Substitutions in a Minibinder Against a Mor Domain Protein

The target is a Mor transcription activator domain-containing protein from Pasteurellaceae.

Target sequence: MASKRAKDDLNAFVKGVHKAVSTATKEKLKGEALSARIIELIYEDIGGLVIYVPRGFREHTTARNQLIIEQYNGQNVKELAHMFGLSEQWIYKILSTALEKKRQEEETEDETN

Starting binder sequence: SELERIKRFAREQIQLLLYIADEVAKDDSEESRIAYRHLYSAARRLLFLLREIEEEEAEEAAQ

Structure prediction before any mutation:
């Protein structure tokens, strides 16, 4: 039914992103002022979100790449490209780079031993 | 459509949550590690839900 009310409004927007990360981790803040107080307790003050996303840098979204690598199953590059709004070529680059880093780490450990 | 809007919303939130995760991870405190895990997990959950929605759409279209 409309994909079950769009999966119950994306599980109530993942339960208020775990309650605005436990109310900005009880407000002891930290990294980038606990990422701008977890973007003002997930959009509370900014209505229609006009979030500042720095342009052109993007790129180095380590968490994004980690999730892509985690979700890769050997045959779903087109899906990942679609889900993350990247080209297939870019997905392959992320995956290829991850494999190279792993090989380099193994080579370094072997040489130490 | 309404479903297309929520799918687009989900894709946008996945990106944003992962960006926030990287931002909190610039510091290596307990608070930052906790926040990173919550944000990453929420993004993963959204991706799972989005995938289910698209699978169900594809099944309905095939009928």

Nothing here rests on a binding experiment; every structure and every outcome is a computed prediction.

Trial 1. The starting binder, the first parent sequence, receives L17Y and V24Y, and the predicted effect is strongly negative. In its first helix, L17 rests against target V17, and V24 against target L34 and S35. The variant cannot be placed reliably on the target. Either site may lack room for a tyrosine ring.

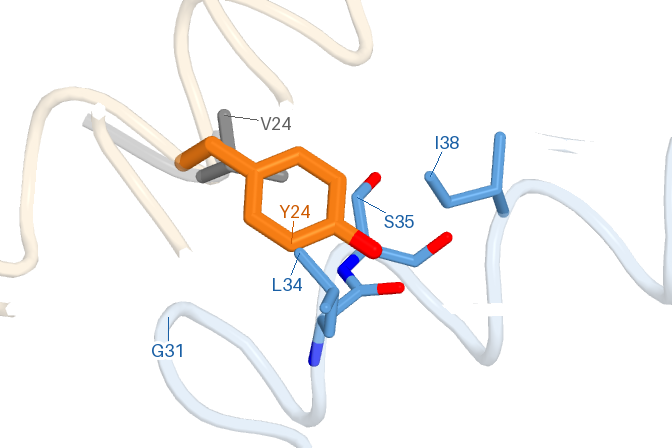
V24Y is overlaid on the parent's pose, with the old side chain gray, the new one orange, and target G31, L34, S35 and I38 blue. The close-ups each come from a single predicted structure, whose polar contacts are dashed; a bond that most other predictions lack is treated as absent in the text.

Trial 2. A21M and A35Q have a strongly negative predicted effect. Binder A21 only grazes target A63, while A35, in the second helix, lies just within reach of target V21, T25, L34 and I38. No dependable complex emerges with the longer side chains, suggesting that at least one alanine is useful for being small.

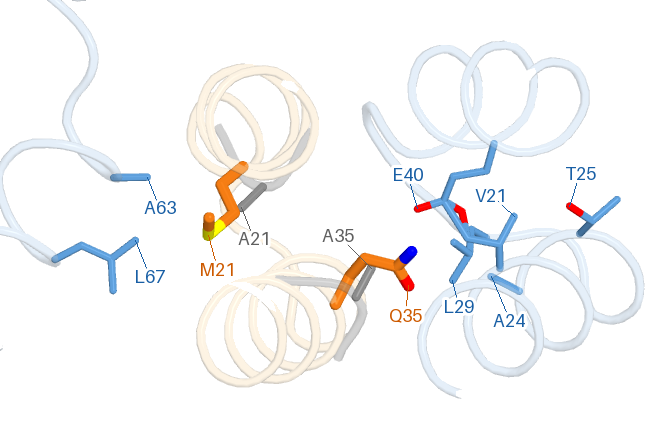
A35Q and A21M are shown with target V21, T25, A63 and L67.

Trial 3. For D22A, E23D and I53L, the predicted effect is neutral. Binder A22 gives up hydrogen bonds to the backbone of target T62 and A63 and touches target H60 instead. Binder D23 gains a hydrogen bond to target S35 but remains near the like charge of target E32. Binder L53 keeps target S3 and K7 while losing A6. Gains and losses may cancel, and the parent sequence stays.

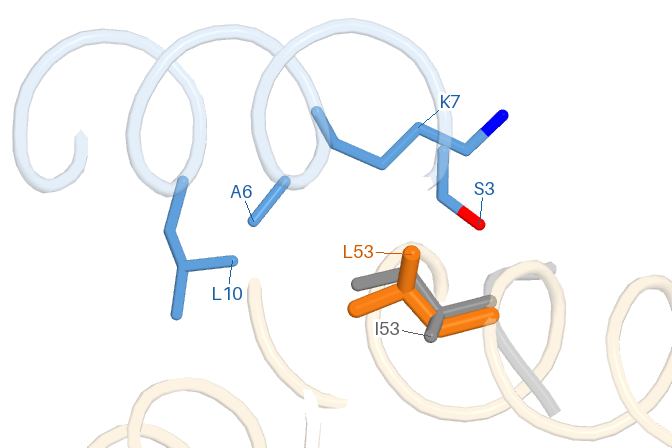
I53L is shown with target S3, A6, K7 and L10.

Trial 4. E23Q, Y40R and R45N leave the prediction essentially unchanged. Binder Q23 removes a negative charge beside target E32. Binder R40 trades the tyrosine's packing and hydrogen bonds around target A63, Q66, L67 and E70 for a salt bridge to E70, and N45 loses a hydrogen bond to target N11. Better charge pairing may offset the losses. None of these substitutions is kept.

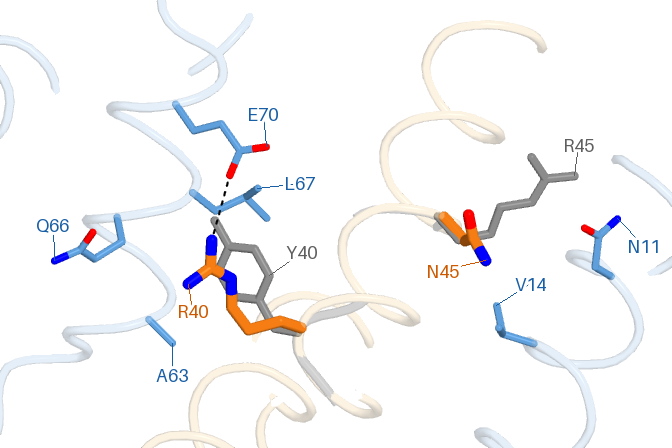
Y40R and R45N appear with target N11, V14, Q66, L67 and E70.

Trial 5. The predicted effect of D22E and D27A is neutral, and neither is retained. Binder E22 still hydrogen-bonds to the backbone of target T62 and A63, and A27 still touches target K30. This preservation of contacts probably explains the tolerance.

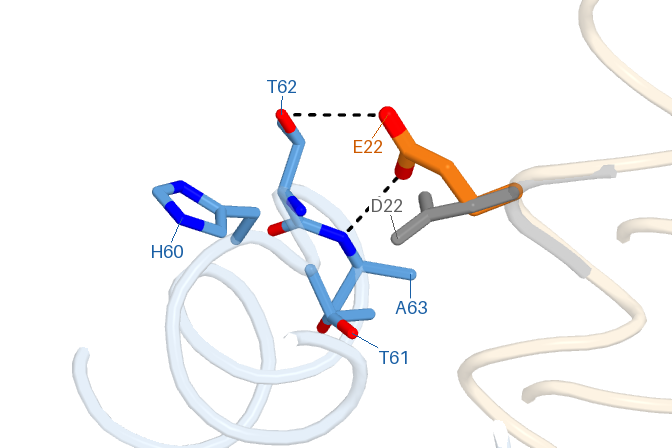
D22E is drawn with target H60, T61, T62 and A63.

Trial 6. With L18V and L49T, the predicted effect is negative. Binder V18 keeps target A63 and R64 but no longer reaches L67. Binder T49 keeps target K7 but loses L10 and N11, and the salt bridge from binder E52 to target K7 disappears. Both replacements are shorter than leucine, so reduced nonpolar packing is a likely cause.

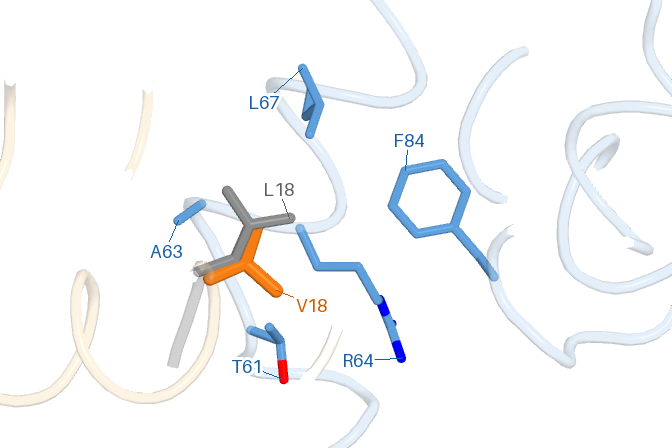
L18V is shown with target A63, R64, L67 and F84.

Trial 7. V24N, S32N and E57Q have a positive predicted effect, and the variant becomes the parent sequence. Binder N24 only brushes target L34 and S35, where valine had packed. Binder N32 rests against target G31 in place of serine's hydrogen bond to that backbone, and position 57 has no lasting contact in either form. Binder L39 also loses target V21. These contacts do not explain the gain.

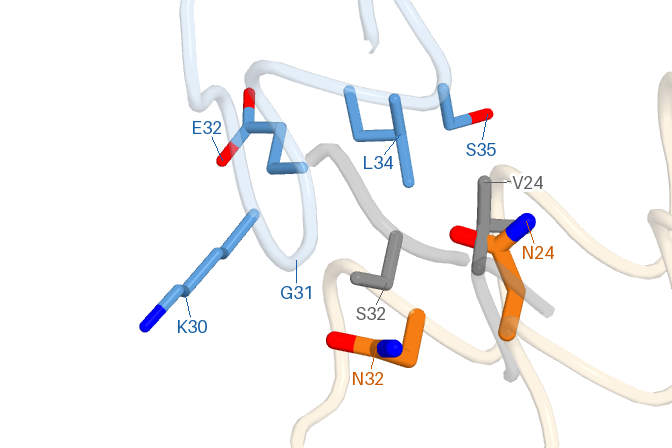
V24N and S32N appear with target G31, E32, L34 and S35.

Trial 8. Combining Y19H, A21M and E56A gives a strongly negative predicted effect, with no trustworthy placement on the target. In the parent sequence, Y19 covers target V53, P54 and F57, and E56 hydrogen-bonds to target S3. Histidine may cover that nonpolar patch poorly. A21M, shared with trial 2, is also suspect, though it is not isolated.

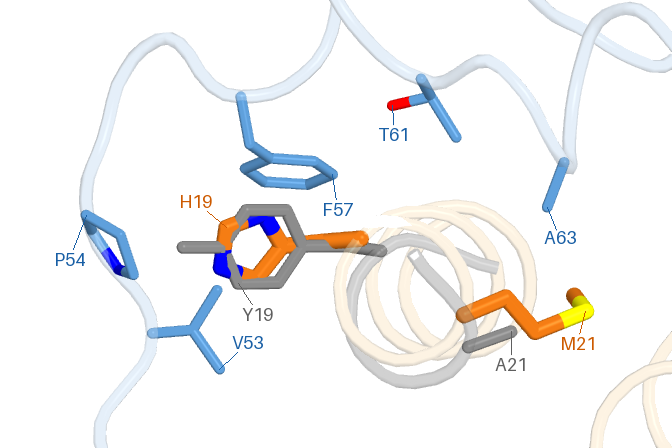
Y19H and A21M are overlaid on the parent's pose, with target V53, P54, F57 and A63.

Trial 9. For F9L and R11S the predicted effect is positive, and both are carried forward. Binder F9 has no persistent contact in the parent sequence, whereas L9 packs against target V14 and H18. Binder S11 gives up arginine's hydrogen bond to target H82 and just grazes M83. The binder shifts: its L3 meets target K7 and its I6 meets N11, while its A10 leaves target L10 and its D22 loses T61 and the backbone bond to T62. Binder R5 also approaches the like charge of target K15. The new seating may outweigh these costs, but neither substitution can be credited alone.

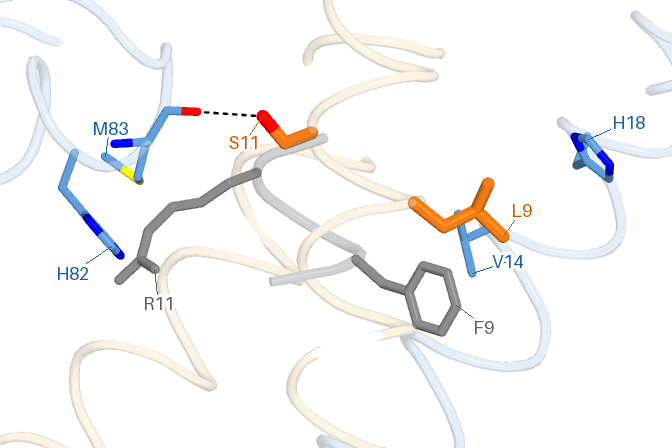
F9L and R11S are shown with target V14, H18, H82 and M83.

Trial 10. S11G, L17I and R33Y produce a strongly negative predicted effect, leaving the binder's position uncertain. In the parent sequence, L17 contacts target V17, and R33 lies against target F57 near the like charge of R58. Glycine and β-branched isoleucine may weaken the first helix or its fit, outweighing any relief from removing that charge.

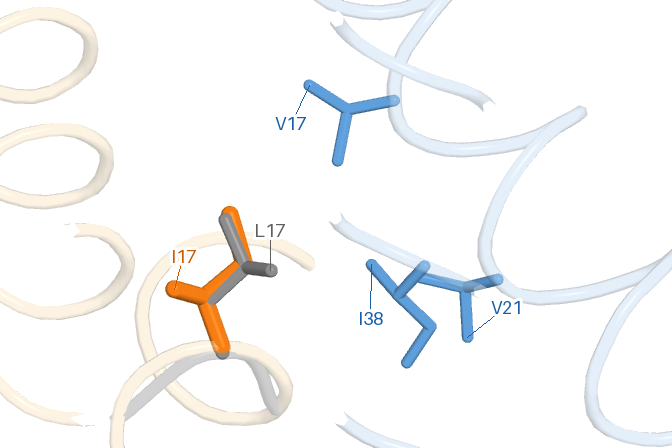
L17I is overlaid on the parent's pose, with target V17, V21 and I38.

Trial 11. The predicted effect of L17V with R51H is strongly negative, and no reliable complex results. Valine may fall short of target V17, and histidine may be too short to reproduce arginine's hydrogen bond to target Q71. Together with trials 1 and 10, this suggests a preference for leucine at binder position 17, although other substitutions accompany each replacement.

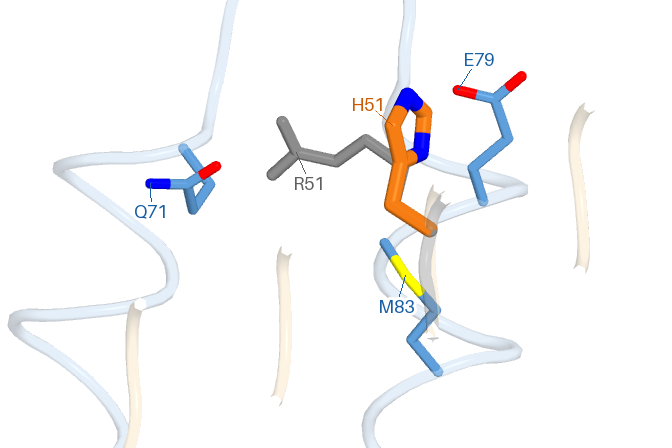
R51H is overlaid on the parent's pose, with target Q71, E79 and M83.

Trial 12. D22F, N32Y and Y40F have a strongly negative predicted effect. All three parent residues make hydrogen bonds: D22 to the backbone of target A63, N32 to target E32, and Y40 to target E70 and the backbone of Q66 and L67. Phenylalanine side chains cannot make such bonds, which may be why the variant finds no definite placement. Since Y40R is tolerated in trial 4, before the binder shifts, the tyrosine hydroxyl is not clearly essential.

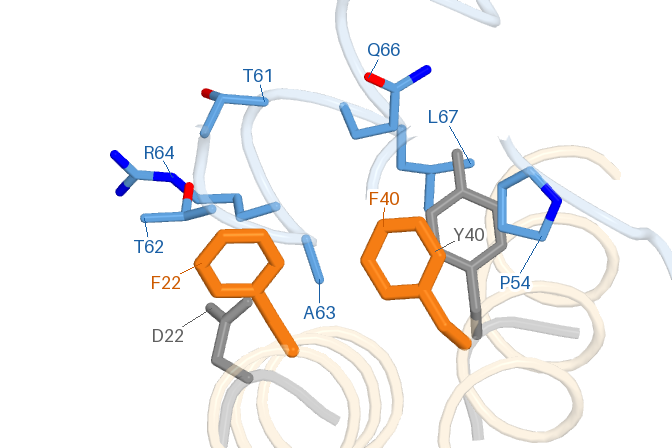
Y40F and D22F are overlaid on the parent's pose, with target T62, A63, Q66 and L67.

Trial 13. When L18D accompanies D22F, the predicted effect is strongly negative and the modelled complex is unreliable. Binder L18 normally nestles against target A63, R64 and L67. Aspartate would put a charge into this largely nonpolar contact, probably at a cost despite the nearby arginine. D22F may contribute too, by removing the neighbouring hydrogen bond.

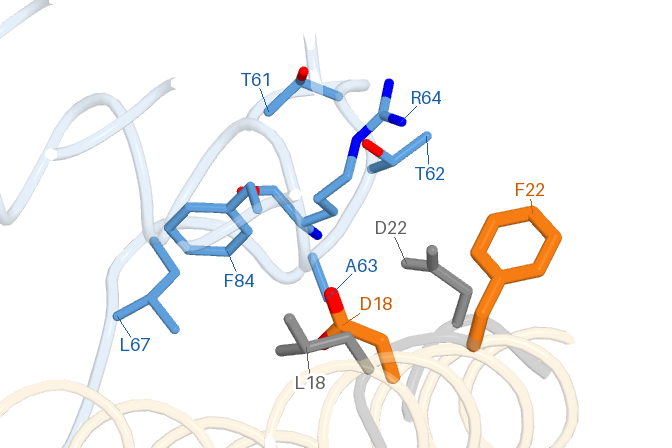
L18D and D22F are overlaid on the parent's pose, with target T62, A63, R64 and L67.

Trial 14. N32I and A35G give a strongly negative predicted effect, with no convincing docked arrangement. Binder N32 hydrogen-bonds to target E32 and touches F57, while A35 skims target S35 and I39. Isoleucine lacks the amide for that bond, and glycine may loosen the second helix; either could account for the result.

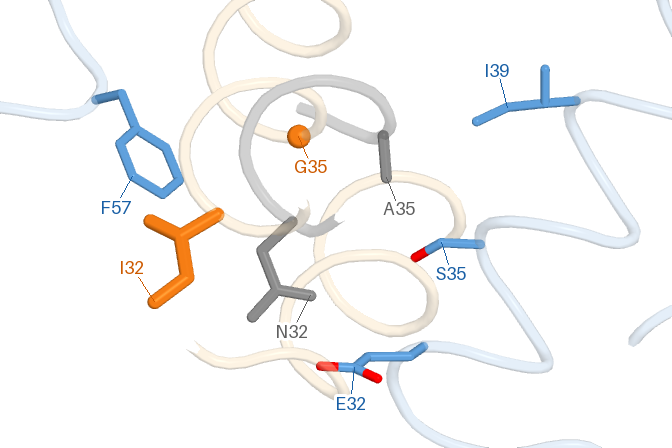
N32I and A35G are overlaid on the parent's pose, with target E32, S35, I39 and F57.

Trial 15. For D22N and E56K, the predicted effect is strongly negative, and the new contacts cannot be assigned. Binder D22 bonds to the backbone of target A63 at the start of a helix, where negative charge is generally favorable, and E56 touches target S3. Both substitutions make the binder more positive, which may suit these sites poorly. D22A is tolerated in trial 3, however, so any need for that charge would depend on the pose or surrounding sequence.

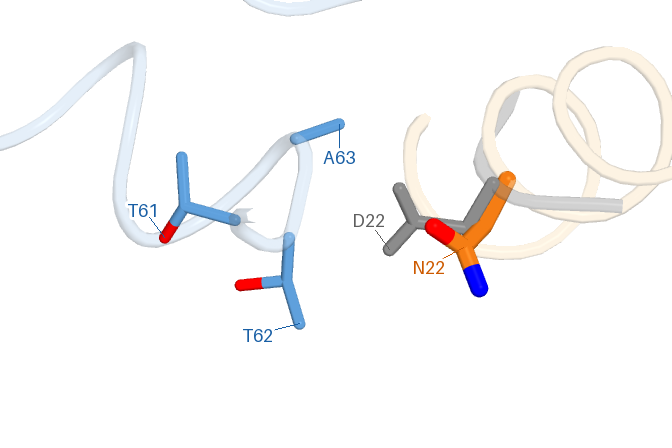
D22N is overlaid on the parent's pose, with target T61, T62 and A63.

Trial 16. Q15N, L16Q and E52D have a positive predicted effect and enter the parent sequence. Binder N15 preserves the hydrogen bond to the backbone of target F84, Q16 retains only a faint contact with target V21, and D52 lets go of target A6. Elsewhere, binder I14 gains packing against target F84, and binder R5 is no longer close to target K15. These indirect changes may supply the benefit.

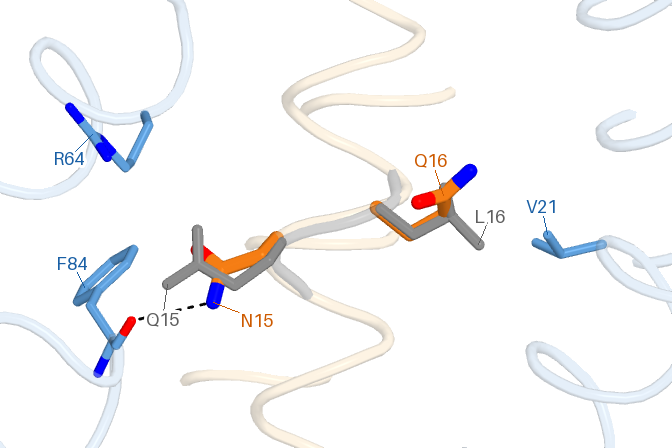
Q15N and L16Q are shown with target V21, R64 and F84.

Trial 17. With A25N, K26P and A35F, the predicted effect is strongly negative, and the binder has no well-defined position. The backbones of binder A25 and K26 hydrogen-bond to target R58, an arrangement proline could distort. Phenylalanine may also crowd target S35 and I39, which alanine only skims.

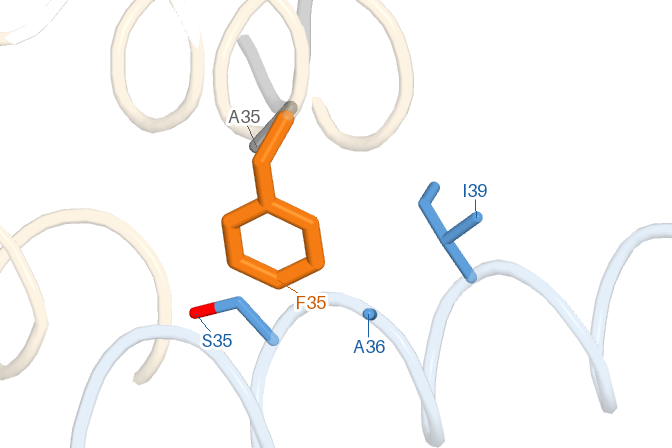
A35F is drawn with target S35, A36 and I39.

Trial 18. The predicted effect of L39N, S41N and E60D is strongly negative. In the parent sequence, L39 packs against target I39, S41 touches target I51 and bonds to the backbone of Y52, and E60 bonds to the backbone of target M1 and A2. None of the replacements holds a lasting contact. The binder shifts, and its L3 and I6 lose target K7, L10 and N11, suggesting that second-helix contacts help seat the first helix.

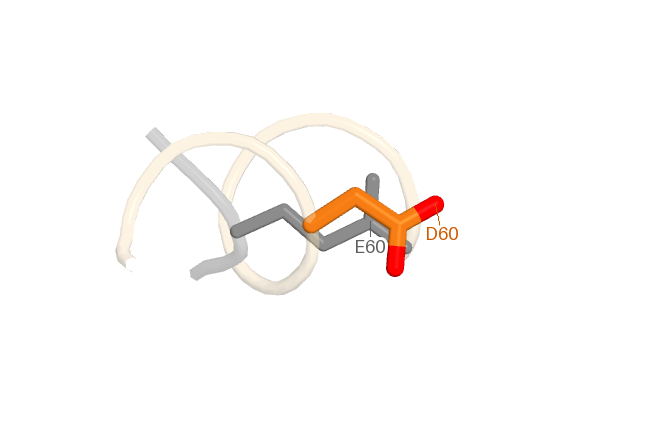
E60D is shown with the parent overlaid on the new pose and no target residue near enough to draw.

The best design is that of trial 16, carrying F9L, R11S, Q15N, L16Q, V24N, S32N, E52D and E57Q. Relative to the start, their combined predicted effect is strongly positive, and the interface is modelled with confidence.

Final binder sequence: SELERIKRLASEQINQLLYIADENAKDDSEENRIAYRHLYSAARRLLFLLRDIEEEQAEEAAQ

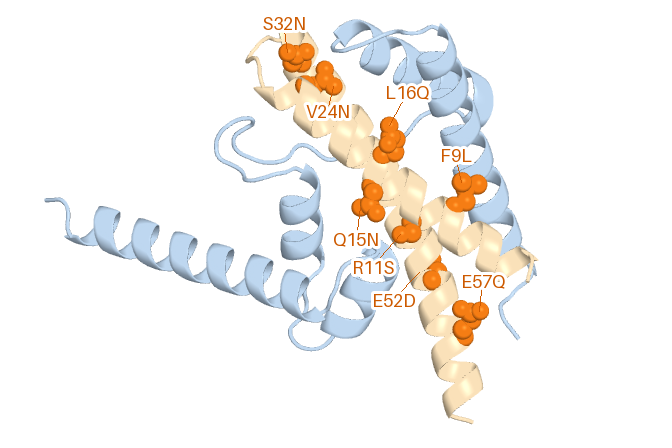
The final complex shows the target in pale blue and the binder in pale orange, with side chains that differ from the start as orange spheres.

The predictions favor a binder with aliphatic side chains along both helices. In the first, L9 meets target V14 and H18, L17 meets target V17, and L18 meets target A63, R64 and L67. In the second, L39 meets target I39, and L49 meets target L10 and F13. Binder L46 and L47 add packing but are untested.

Hydrogen-bonding side chains complete the modelled interface. Binder N15, D22, S41 and E60 engage the target backbone, N24 reaches target S35, Y40 reaches target E70, and R51 reaches target Q71. A small polar residue appears to suit binder position 32, and alanine positions 21 and 35.

Because every trial combines substitutions, these preferences remain inferences. On that footing, the predictions argue against replacing binder L17, shortening or making polar the leucines at 18, 39 and 49, enlarging A21 or A35, placing an aromatic ring at 22, and introducing glycine or proline into the helices.